# Editing an antibody Fv against an HTH-like domain-containing protein

Our target was an HTH-like domain-containing protein from Alphaproteobacteria.

Target sequence: MAFEALVLGLRELHSEAPKGEKVTAIHLFGIRYSAELSTFTMSDLSKIAENAGLSPKYGTEIRKMVRLSRYVEEKIK

Starting heavy (HC) and light (LC) chains, each numbered sequentially: VH: QVQLKQSGAELMKPGASVKISCKATGYTYIPDAIEWVKQRPGHGLEWIGEILPIIGDGNYNEKFKGKATLTADTSSNTAYMQLSSLTSEDSAVYYCARGYVDEDDPEDLIDMLFWGQGTSVTVSS VL: DIQLTQSPASLSASVGETVTITCRASGNIMDFLAWYQQKQGKSPQLLVYNANSLADGVPSRFSGSGSGTQYSLKINSLQPEDFGNYYCQHDFSDPYTFGGGTKLELK

Predicted starting complex, target first:
Amino acid sequence: MAFEALVLGLRELHSEAPKGEKVTAIHLFGIRYSAELSTFTMSDLSKIAENAGLSPKYGTEIRKMVRLSRYVEEKIK
Amino acid sequence: QVQLKQSGAELMKPGASVKISCKATGYTYIPDAIEWVKQRPGHGLEWIGEILPIIGDGNYNEKFKGKATLTADTSSNTAYMQLSSLTSEDSAVYYCARGYVDEDDPEDLIDMLFWGQGTSVTVSS
Amino acid sequence: DIQLTQSPASLSASVGETVTITCRASGNIMDFLAWYQQKQGKSPQLLVYNANSLADGVPSRFSGSGSGTQYSLKINSLQPEDFGNYYCQHDFSDPYTFGGGTKLELK
Repeated sequence: MAFEALVLGLRELHSEAPKGEKVTAIHLFGIRYSAELSTFTMSDLSKIAENAGLSPKYGTEIRKMVRLSRYVEEKIK
Repeated sequence: QVQLKQSGAELMKPGASVKISCKATGYTYIPDAIEWVKQRPGHGLEWIGEILPIIGDGNYNEKFKGKATLTADTSSNTAYMQLSSLTSEDSAVYYCARGYVDEDDPEDLIDMLFWGQGTSVTVSS
Repeated sequence: DIQLTQSPASLSASVGETVTITCRASGNIMDFLAWYQQKQGKSPQLLVYNANSLADGVPSRFSGSGSGTQYSLKINSLQPEDFGNYYCQHDFSDPYTFGGGTKLELK
């Protein structure tokens, strides 16, 4: 999946999330796209967040969720 | 509000093992990691590693692999660090710390906002 | 590993003075930098996160700045309670690392 498609996916999940679930949507992004995201550097993850209109700090949260995805999965896709 | 309470000071002999606890109270966000930090005079602060309590899986600074083992018990909201094969270089104050996130404010993502009071470990020479 | 070089290692100043502590990263950390204050016998306390965001309850005389590899903590109009140790820390990549610290003493 291309970098630009991941940026769009993050932007859509975050913008569509209800109030009180905005960070949860960022974490869901990391779980949903973990296979594609696992090949990216920390700098790339920060850039994905930044290009989606979020703090680049969320790159570390995406990485944590990619790690967590080895143990959990989405209930509804 | 989140509070972290660590177990008390330990006086240990070389070669022994010690297990330090870090009990969290108040609201906790499930995917927040618990961070562990070592402080010795003259060596500043060193990050030991972190644990994701929901899965009990630790992520370690390479320097501390084989020395520290991180675990968690979600039913008691307690994280643990075990130090093995103690030497005088393990004499330090050890801290646990936990982050904070505001669900609606991406700028309020903090890794180490809440700190335990520290646990002093002294290994006799 | 990204190393953080703090300077100065120690600093003497008077109440009312303005001081600046610097933190240089060995690689770009994209503003993933925090500043902590630690008083003798106490846990570290967060002052600044994300390079320039002031933590809740921290007096406005503290400010953080910088980007890329160069960061600073500025303390305006020093107060008696500001003397102690200061550390920078990054969480950009594994391992997280701290600067060597700056001891701020009353002149």

All structures and binding effects here are model predictions, and experiments might show something different.

## 1. A single edit in CDR-H2

We begin with HC E to Q at position 50. By prediction, this binder should have bound far less avidly than the incumbent, our starting design. HC E50 had formed a salt bridge with R67 on a target helix, and the variant could not be placed reliably. Glutamine keeps the shape but drops the charge, so the charge probably mattered.

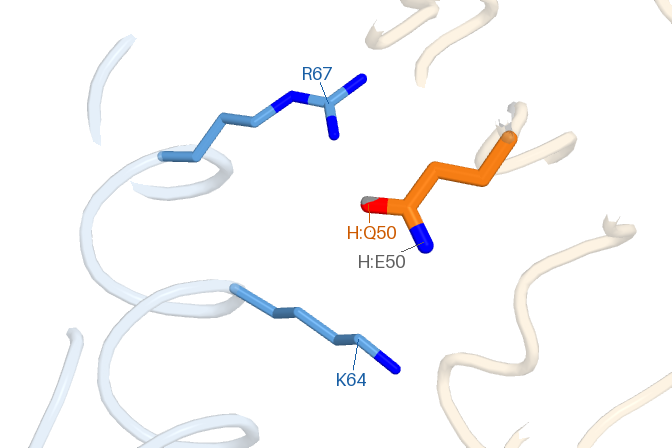
HC E to Q at position 50, overlaid on the earlier pose near target K64 and R67, with the old side chain gray, the new one orange and target residues blue. These views use one predicted model apiece and draw its polar contacts as dashes; a bond that most other predictions lack is treated as absent in the text.

## 2. Polar swaps and a longer acid

Next came HC L to N at position 52, V to T at 101 and D to N at 105, with LC D to E at 91. Together they were expected to lower affinity sharply, and no dependable pose emerged. HC L52 had rested on target R67 and HC V101 on target V23, while HC D105 grazed target Y58 and LC D91 paired with target K57. We cannot tell which disturbance counted most.

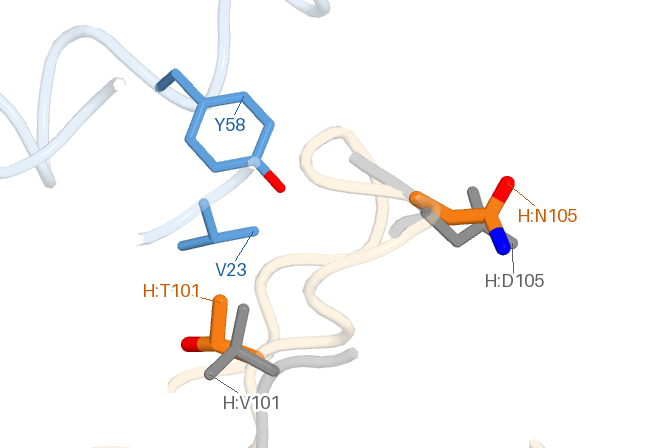
HC V to T at position 101 and D to N at 105, overlaid on the earlier pose beside target V23 and Y58.

## 3. Three rings

Bearing HC D to P at position 32, HC L to F at 52 and LC F to Y at 92, the binder was predicted to bind much less strongly. Its placement was uncertain. HC D32 had no lasting contact, whereas HC L52 had met target R67 and LC F92 target M42. Proline might have strained CDR-H1, but that edit was not isolated.

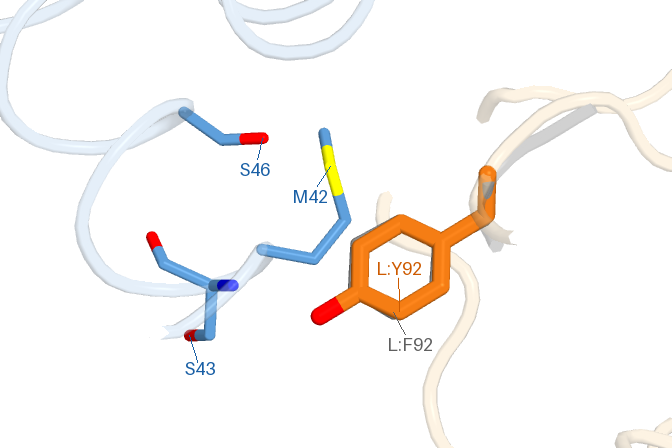
LC F to Y at position 92, with target M42, S43 and S46.

## 4. CDR-H2 and CDR-H3 together

Now take HC L to M at position 52, V to A at 101, D to S at 102 and D to Y at 105. The computed effect on binding was strongly unfavorable, with no trustworthy pose. Alanine offered less surface to target V23, and the two aspartates had only brushed target V23 and Y58. The old contacts singled out no cause.

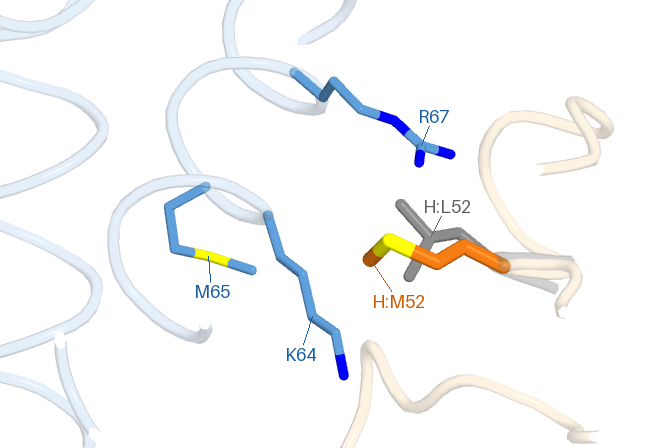
HC L to M at position 52, with target K64, M65 and R67.

## 5. Nonpolar residues in CDR-H1 and CDR-H2

For predicted binding, HC A to L at position 33, L to F at 52 and D to P at 57 were together about inconsequential, so the incumbent stayed. HC L33 reached target K64, which alanine had not, and HC F52 exchanged target R67 for K64, M65 and L68. HC P57 lay against target Y71, giving up aspartate's hydrogen bond there and its salt bridge to target R70.

Elsewhere, target K57 lost its salt bridge to HC D111 and gained a hydrogen bond from LC N50. Added packing may have offset the lost charge pairs.

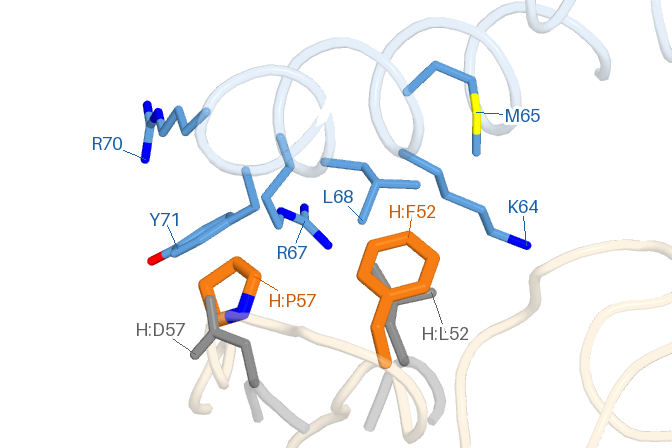
HC L to F at position 52 and D to P at 57, with target K64, M65, R67, L68, R70 and Y71.

## 6. Edits across three loops

For the binder carrying HC I to P at position 54, V to I at 101 and L to D at 109, plus LC F to Y at 32, modelled association was heavily disfavored. No convincing pose remained. HC L109 had nestled against target K57, Y58 and E61, so aspartate could have both removed packing and repelled E61. The other edits also altered contact sites, at target L68, V23 and P56 respectively.

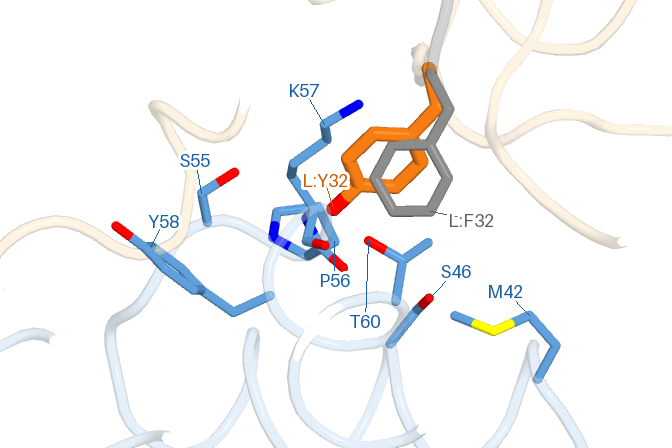
LC F to Y at position 32, overlaid on the earlier pose near target S55, P56, K57 and T60.

## 7. A single edit in CDR-L1

With LC M to L at position 30, the binder should have bound less avidly than the incumbent, according to the prediction. LC M30 had leaned on target S46, and leucine gave no reliable pose. Both are hydrophobic, so perhaps this spot suited methionine's flexible, unbranched shape.

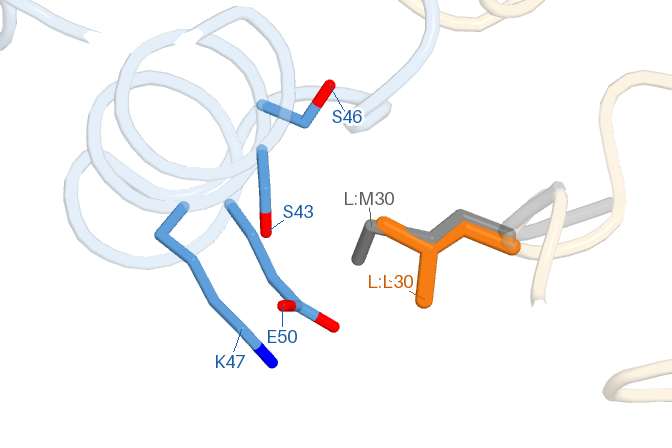
LC M to L at position 30, overlaid on the earlier pose beside target S43, S46, K47 and E50.

## 8. Changing side-chain sizes

Here we had HC L to M at position 52, D to E at 104 and L to G at 109, with LC F to W at 92. The set was expected to lower affinity greatly, and its pose was unresolved. Glycine removed the side chain that had covered target K57, Y58 and E61. That was one plausible cost, though HC D104's hydrogen bond to the target G20 backbone was also at stake, as was packing on target R67 and M42.

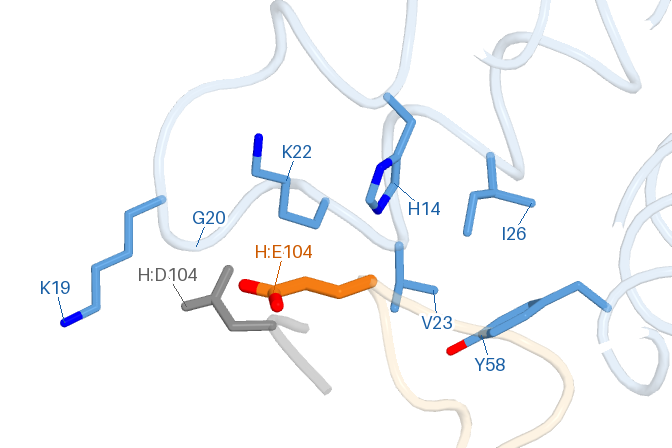
HC D to E at position 104, overlaid on the earlier pose near target K19, G20, K22 and V23.

## 9. A shorter acid in CDR-H3

Bearing HC E to D at position 107, the binder was predicted to bind with about unchanged strength, and the edit was not kept. Glutamate had skimmed target S55, and aspartate skimmed S55 and Y58. HC L52 slipped off target R67 at no evident cost. At such a peripheral position, the acid's length apparently mattered little.

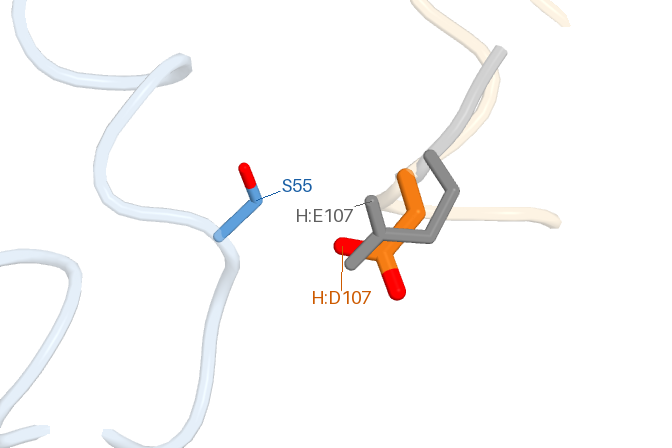
HC E to D at position 107, beside target S55.

## 10. Four contact positions

Consider HC I to Y at position 55, P to T at 106 and L to E at 109, with LC D to W at 94. Their computed effect was very unfavorable, leaving no credible pose. HC I55 had touched target L68 and Y71, HC P106 had sat on target Y58, and LC D94 had paired with target R63. An acid at HC 109 would again have faced target E61, but the blame could not be divided.

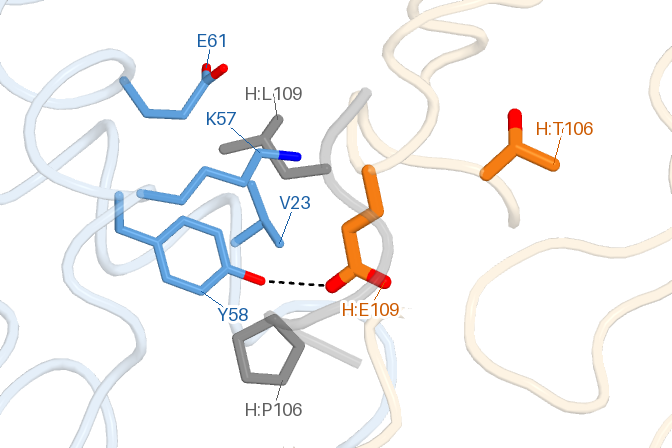
HC L to E at position 109 and P to T at 106, with target V23, K57, Y58 and E61.

## 11. An aromatic in CDR-L1

For predicted binding, LC M to Y at position 30 was very harmful. The binder could not be positioned with confidence, so we had no new contacts to inspect. A rigid ring may have suited the surface around target S46 even less than branched leucine did.

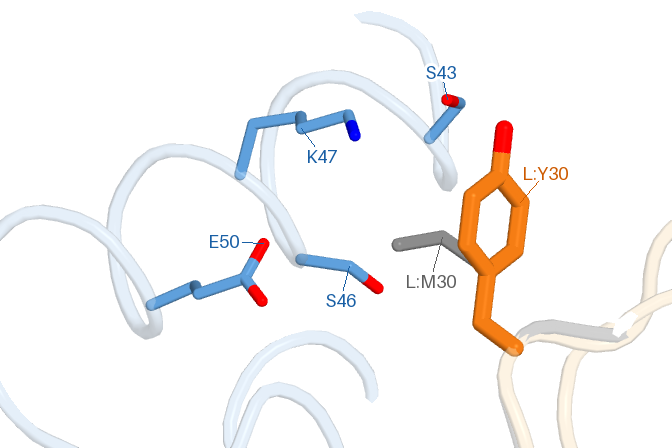
LC M to Y at position 30, overlaid on the earlier pose beside target S43, S46, K47 and E50.

## 12. Nonpolar edits in all three HC loops

For the binder carrying HC P to L at position 31, A to L at 33, D to P at 57 and L to I at 109, modelled association was favored, and it became the incumbent. HC L31 kept proline's contact with target M65, left target H27 and made a backbone hydrogen bond to target K64, against which HC L33 now packed. HC P57 only grazed target R67 and Y71, while HC I109 held target K57 and Y58 but left E61.

Neighbors adjusted too: HC Y29 lost its hold on target H27, and HC I55 replaced HC L52 on target R67. The edits at 33 and 57 had also appeared in design 5, so those at 31 and 109 may have tipped the balance, though neither was tested alone.

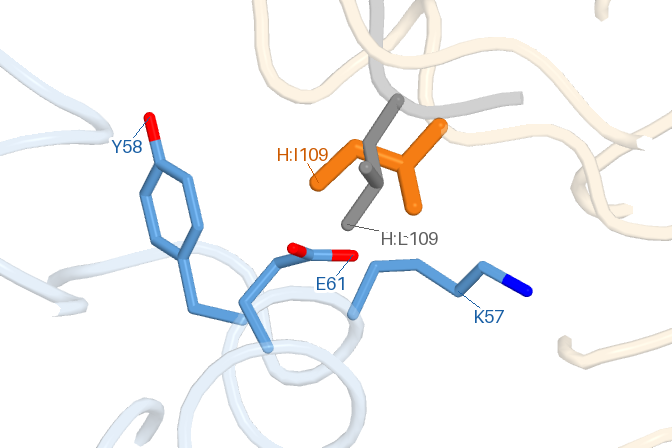
HC L to I at position 109, with target K57, Y58 and E61.

## 13. An aspartate and two phenylalanines

With HC D to F at position 104, LC F to Y at 32 and LC F to L at 92, the binder should have bound less avidly than the incumbent, by prediction. The pose shifted. LC Y32 added a hydrogen bond to target S55, but HC F104 let go of target K19 and G20, and LC L92 lost phenylalanine's contact, by then with target S43. HC E103 also came away from target G20 and E21, and HC I55 from target Y71. One new bond apparently could not repay these losses.

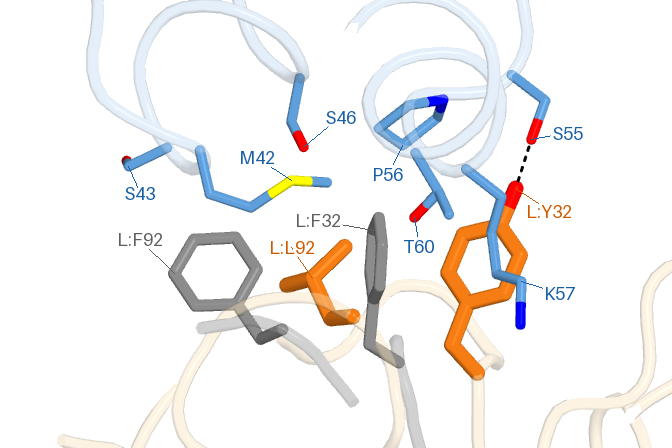
LC F to Y at position 32 and F to L at 92, with target M42, S43, S55, P56 and K57.

## 14. A flexible side chain in CDR-L1

LC F to M at position 32 was expected to raise affinity, and it was carried forward into a new incumbent. Methionine touched target P56 and K57, just as phenylalanine had. The difference lay nearby, where HC D111 regained its salt bridge with target K57. Perhaps the slimmer side chain let that lysine settle toward the acid.

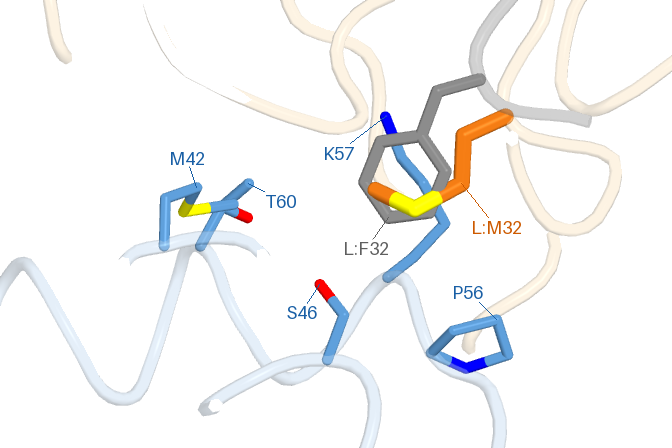
LC F to M at position 32, with target P56, K57 and T60.

## 15. A hydroxyl in CDR-L3

Bearing LC F to Y at position 92, the binder was predicted to bind about as strongly as the incumbent, which stayed. Either ring rested on target S43, and the hydroxyl found no partner. This suggested that the same edit had not driven the loss in design 3, although the background differed.

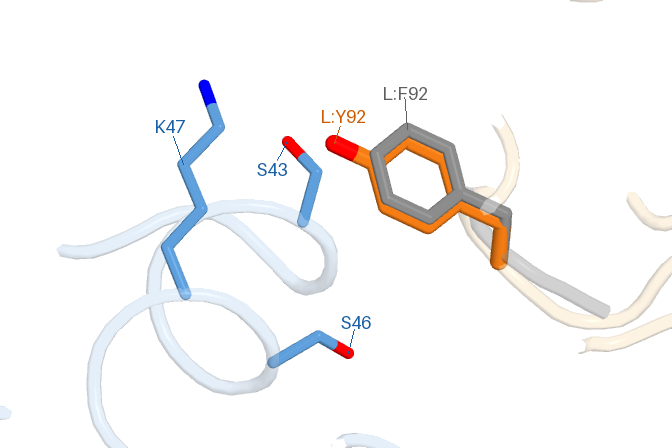
LC F to Y at position 92, with target S43, S46 and K47.

## 16. An amide, a charge and a leucine

We turn to HC I to N at position 109, with LC M to R at 30 and F to L at 92. The computed effect was strongly unfavorable. LC R30 gained a salt bridge to target E50, but approached positively charged target K47 and lost methionine's contact with target P56. HC N109 traded packing on target K57 and Y58 for a backbone hydrogen bond to K57, and LC L92 merely brushed target M42 and S46.

The salt bridges from HC E50 to target R67 and HC D111 to target K57 also vanished. The new polar contacts seemed a poor exchange.

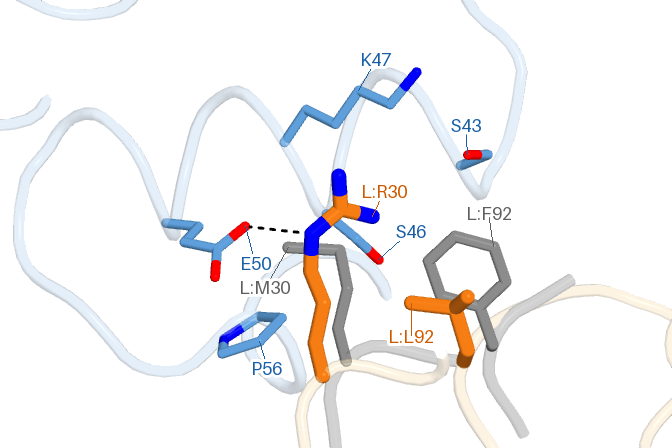
LC M to R at position 30 and F to L at 92, with target S43, S46, K47, E50 and P56.

## 17. Two CDR-H3 acids and two aromatics

For predicted binding, HC Y to L at position 29, E to I at 103 and D to H at 104, with LC F to M at 92, were severely harmful. No reliable pose was found. HC E103 had hydrogen-bonded to the target backbone at K22, V23 and T24, and to the T24 side chain. Isoleucine's side chain cannot do that, making it a likely suspect, though HC D104's bond to target G20 may also have been lost.

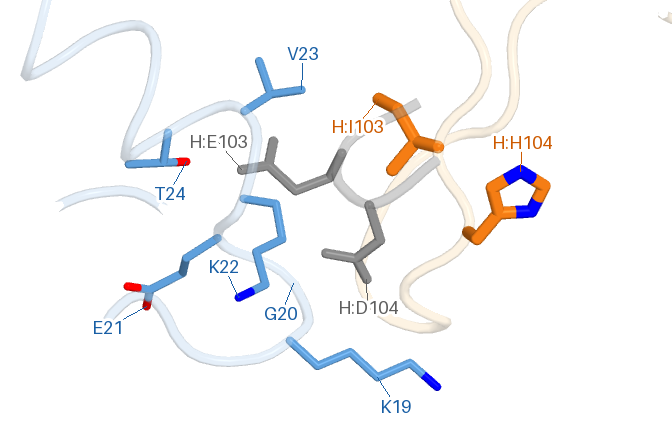
HC E to I at position 103 and D to H at 104, overlaid on the earlier pose along target K19 to T24.

## 18. Two rings and a serine

For the binder carrying HC L to F at position 52, G to S at 56 and V to H at 101, modelled association was favored over the incumbent, and all three edits were kept. HC F52 spread across target K64, M65 and L68, where leucine had reached only K64. HC S56 grazed target Y71, which glycine had not, and HC H101 kept target V23 but left E61.

HC L31 gained target H27 while losing its bond to target K64, and HC E50 lost a salt bridge to target R63. Broader helix packing was a plausible source of the gain, but HC F52 could not take sole credit, having also appeared in designs 3 and 5.

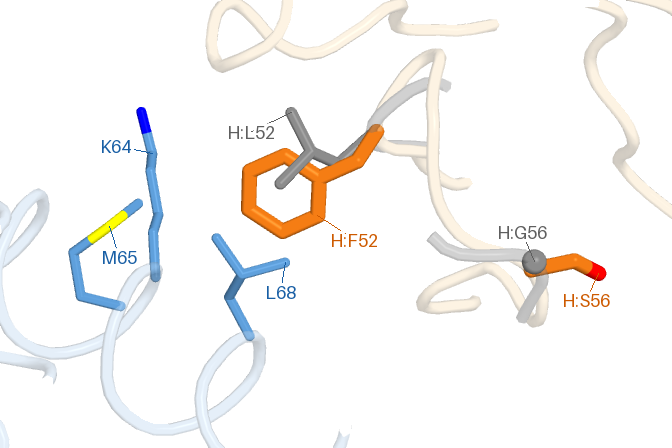
HC L to F at position 52 and G to S at 56 near target K64, M65 and L68, with the old binder overlaid on the new pose.

## What this target wants

Design 18, accumulating the edits of designs 12, 14 and 18, was the best overall. It was predicted to bind far better than the start, with moderate confidence in its interface.

Final sequences: VH: QVQLKQSGAELMKPGASVKISCKATGYTYILDLIEWVKQRPGHGLEWIGEIFPIISPGNYNEKFKGKATLTADTSSNTAYMQLSSLTSEDSAVYYCARGYHDEDDPEDIIDMLFWGQGTSVTVSS VL: DIQLTQSPASLSASVGETVTITCRASGNIMDMLAWYQQKQGKSPQLLVYNANSLADGVPSRFSGSGSGTQYSLKINSLQPEDFGNYYCQHDFSDPYTFGGGTKLELK

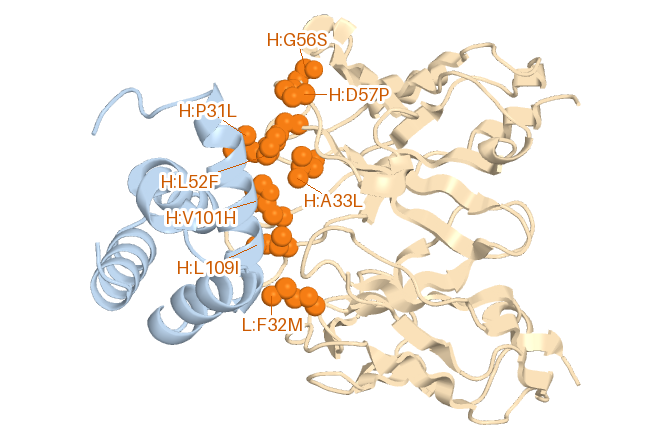
The whole final complex, with the target pale blue, the binder pale orange and side chains that differ from the start as orange spheres.

So what did the predictions favor? They favored nonpolar cover on the target helix from K64 to Y71, supplied by HC L31, L33, F52, I55 and P57. They also favored acids facing its basic residues: HC E50 at target R67, HC D111 at target K57 and K64, and LC D91 at target K57. HC E103 and D104 held the target stretch from K19 to T24 through hydrogen bonds.

Around target P56 to Y58, the preferred side chains were leucine or isoleucine at HC 109 and methionine at LC 32. Methionine also suited LC 30, and phenylalanine or tyrosine suited LC 92.

The clearest things to avoid, from single edits, were neutralizing HC E50 and putting leucine or tyrosine at LC 30. Polar residues or glycine at HC 109, and replacements at HC 103 or 104, appeared only in designs predicted to bind worse, though always alongside other edits.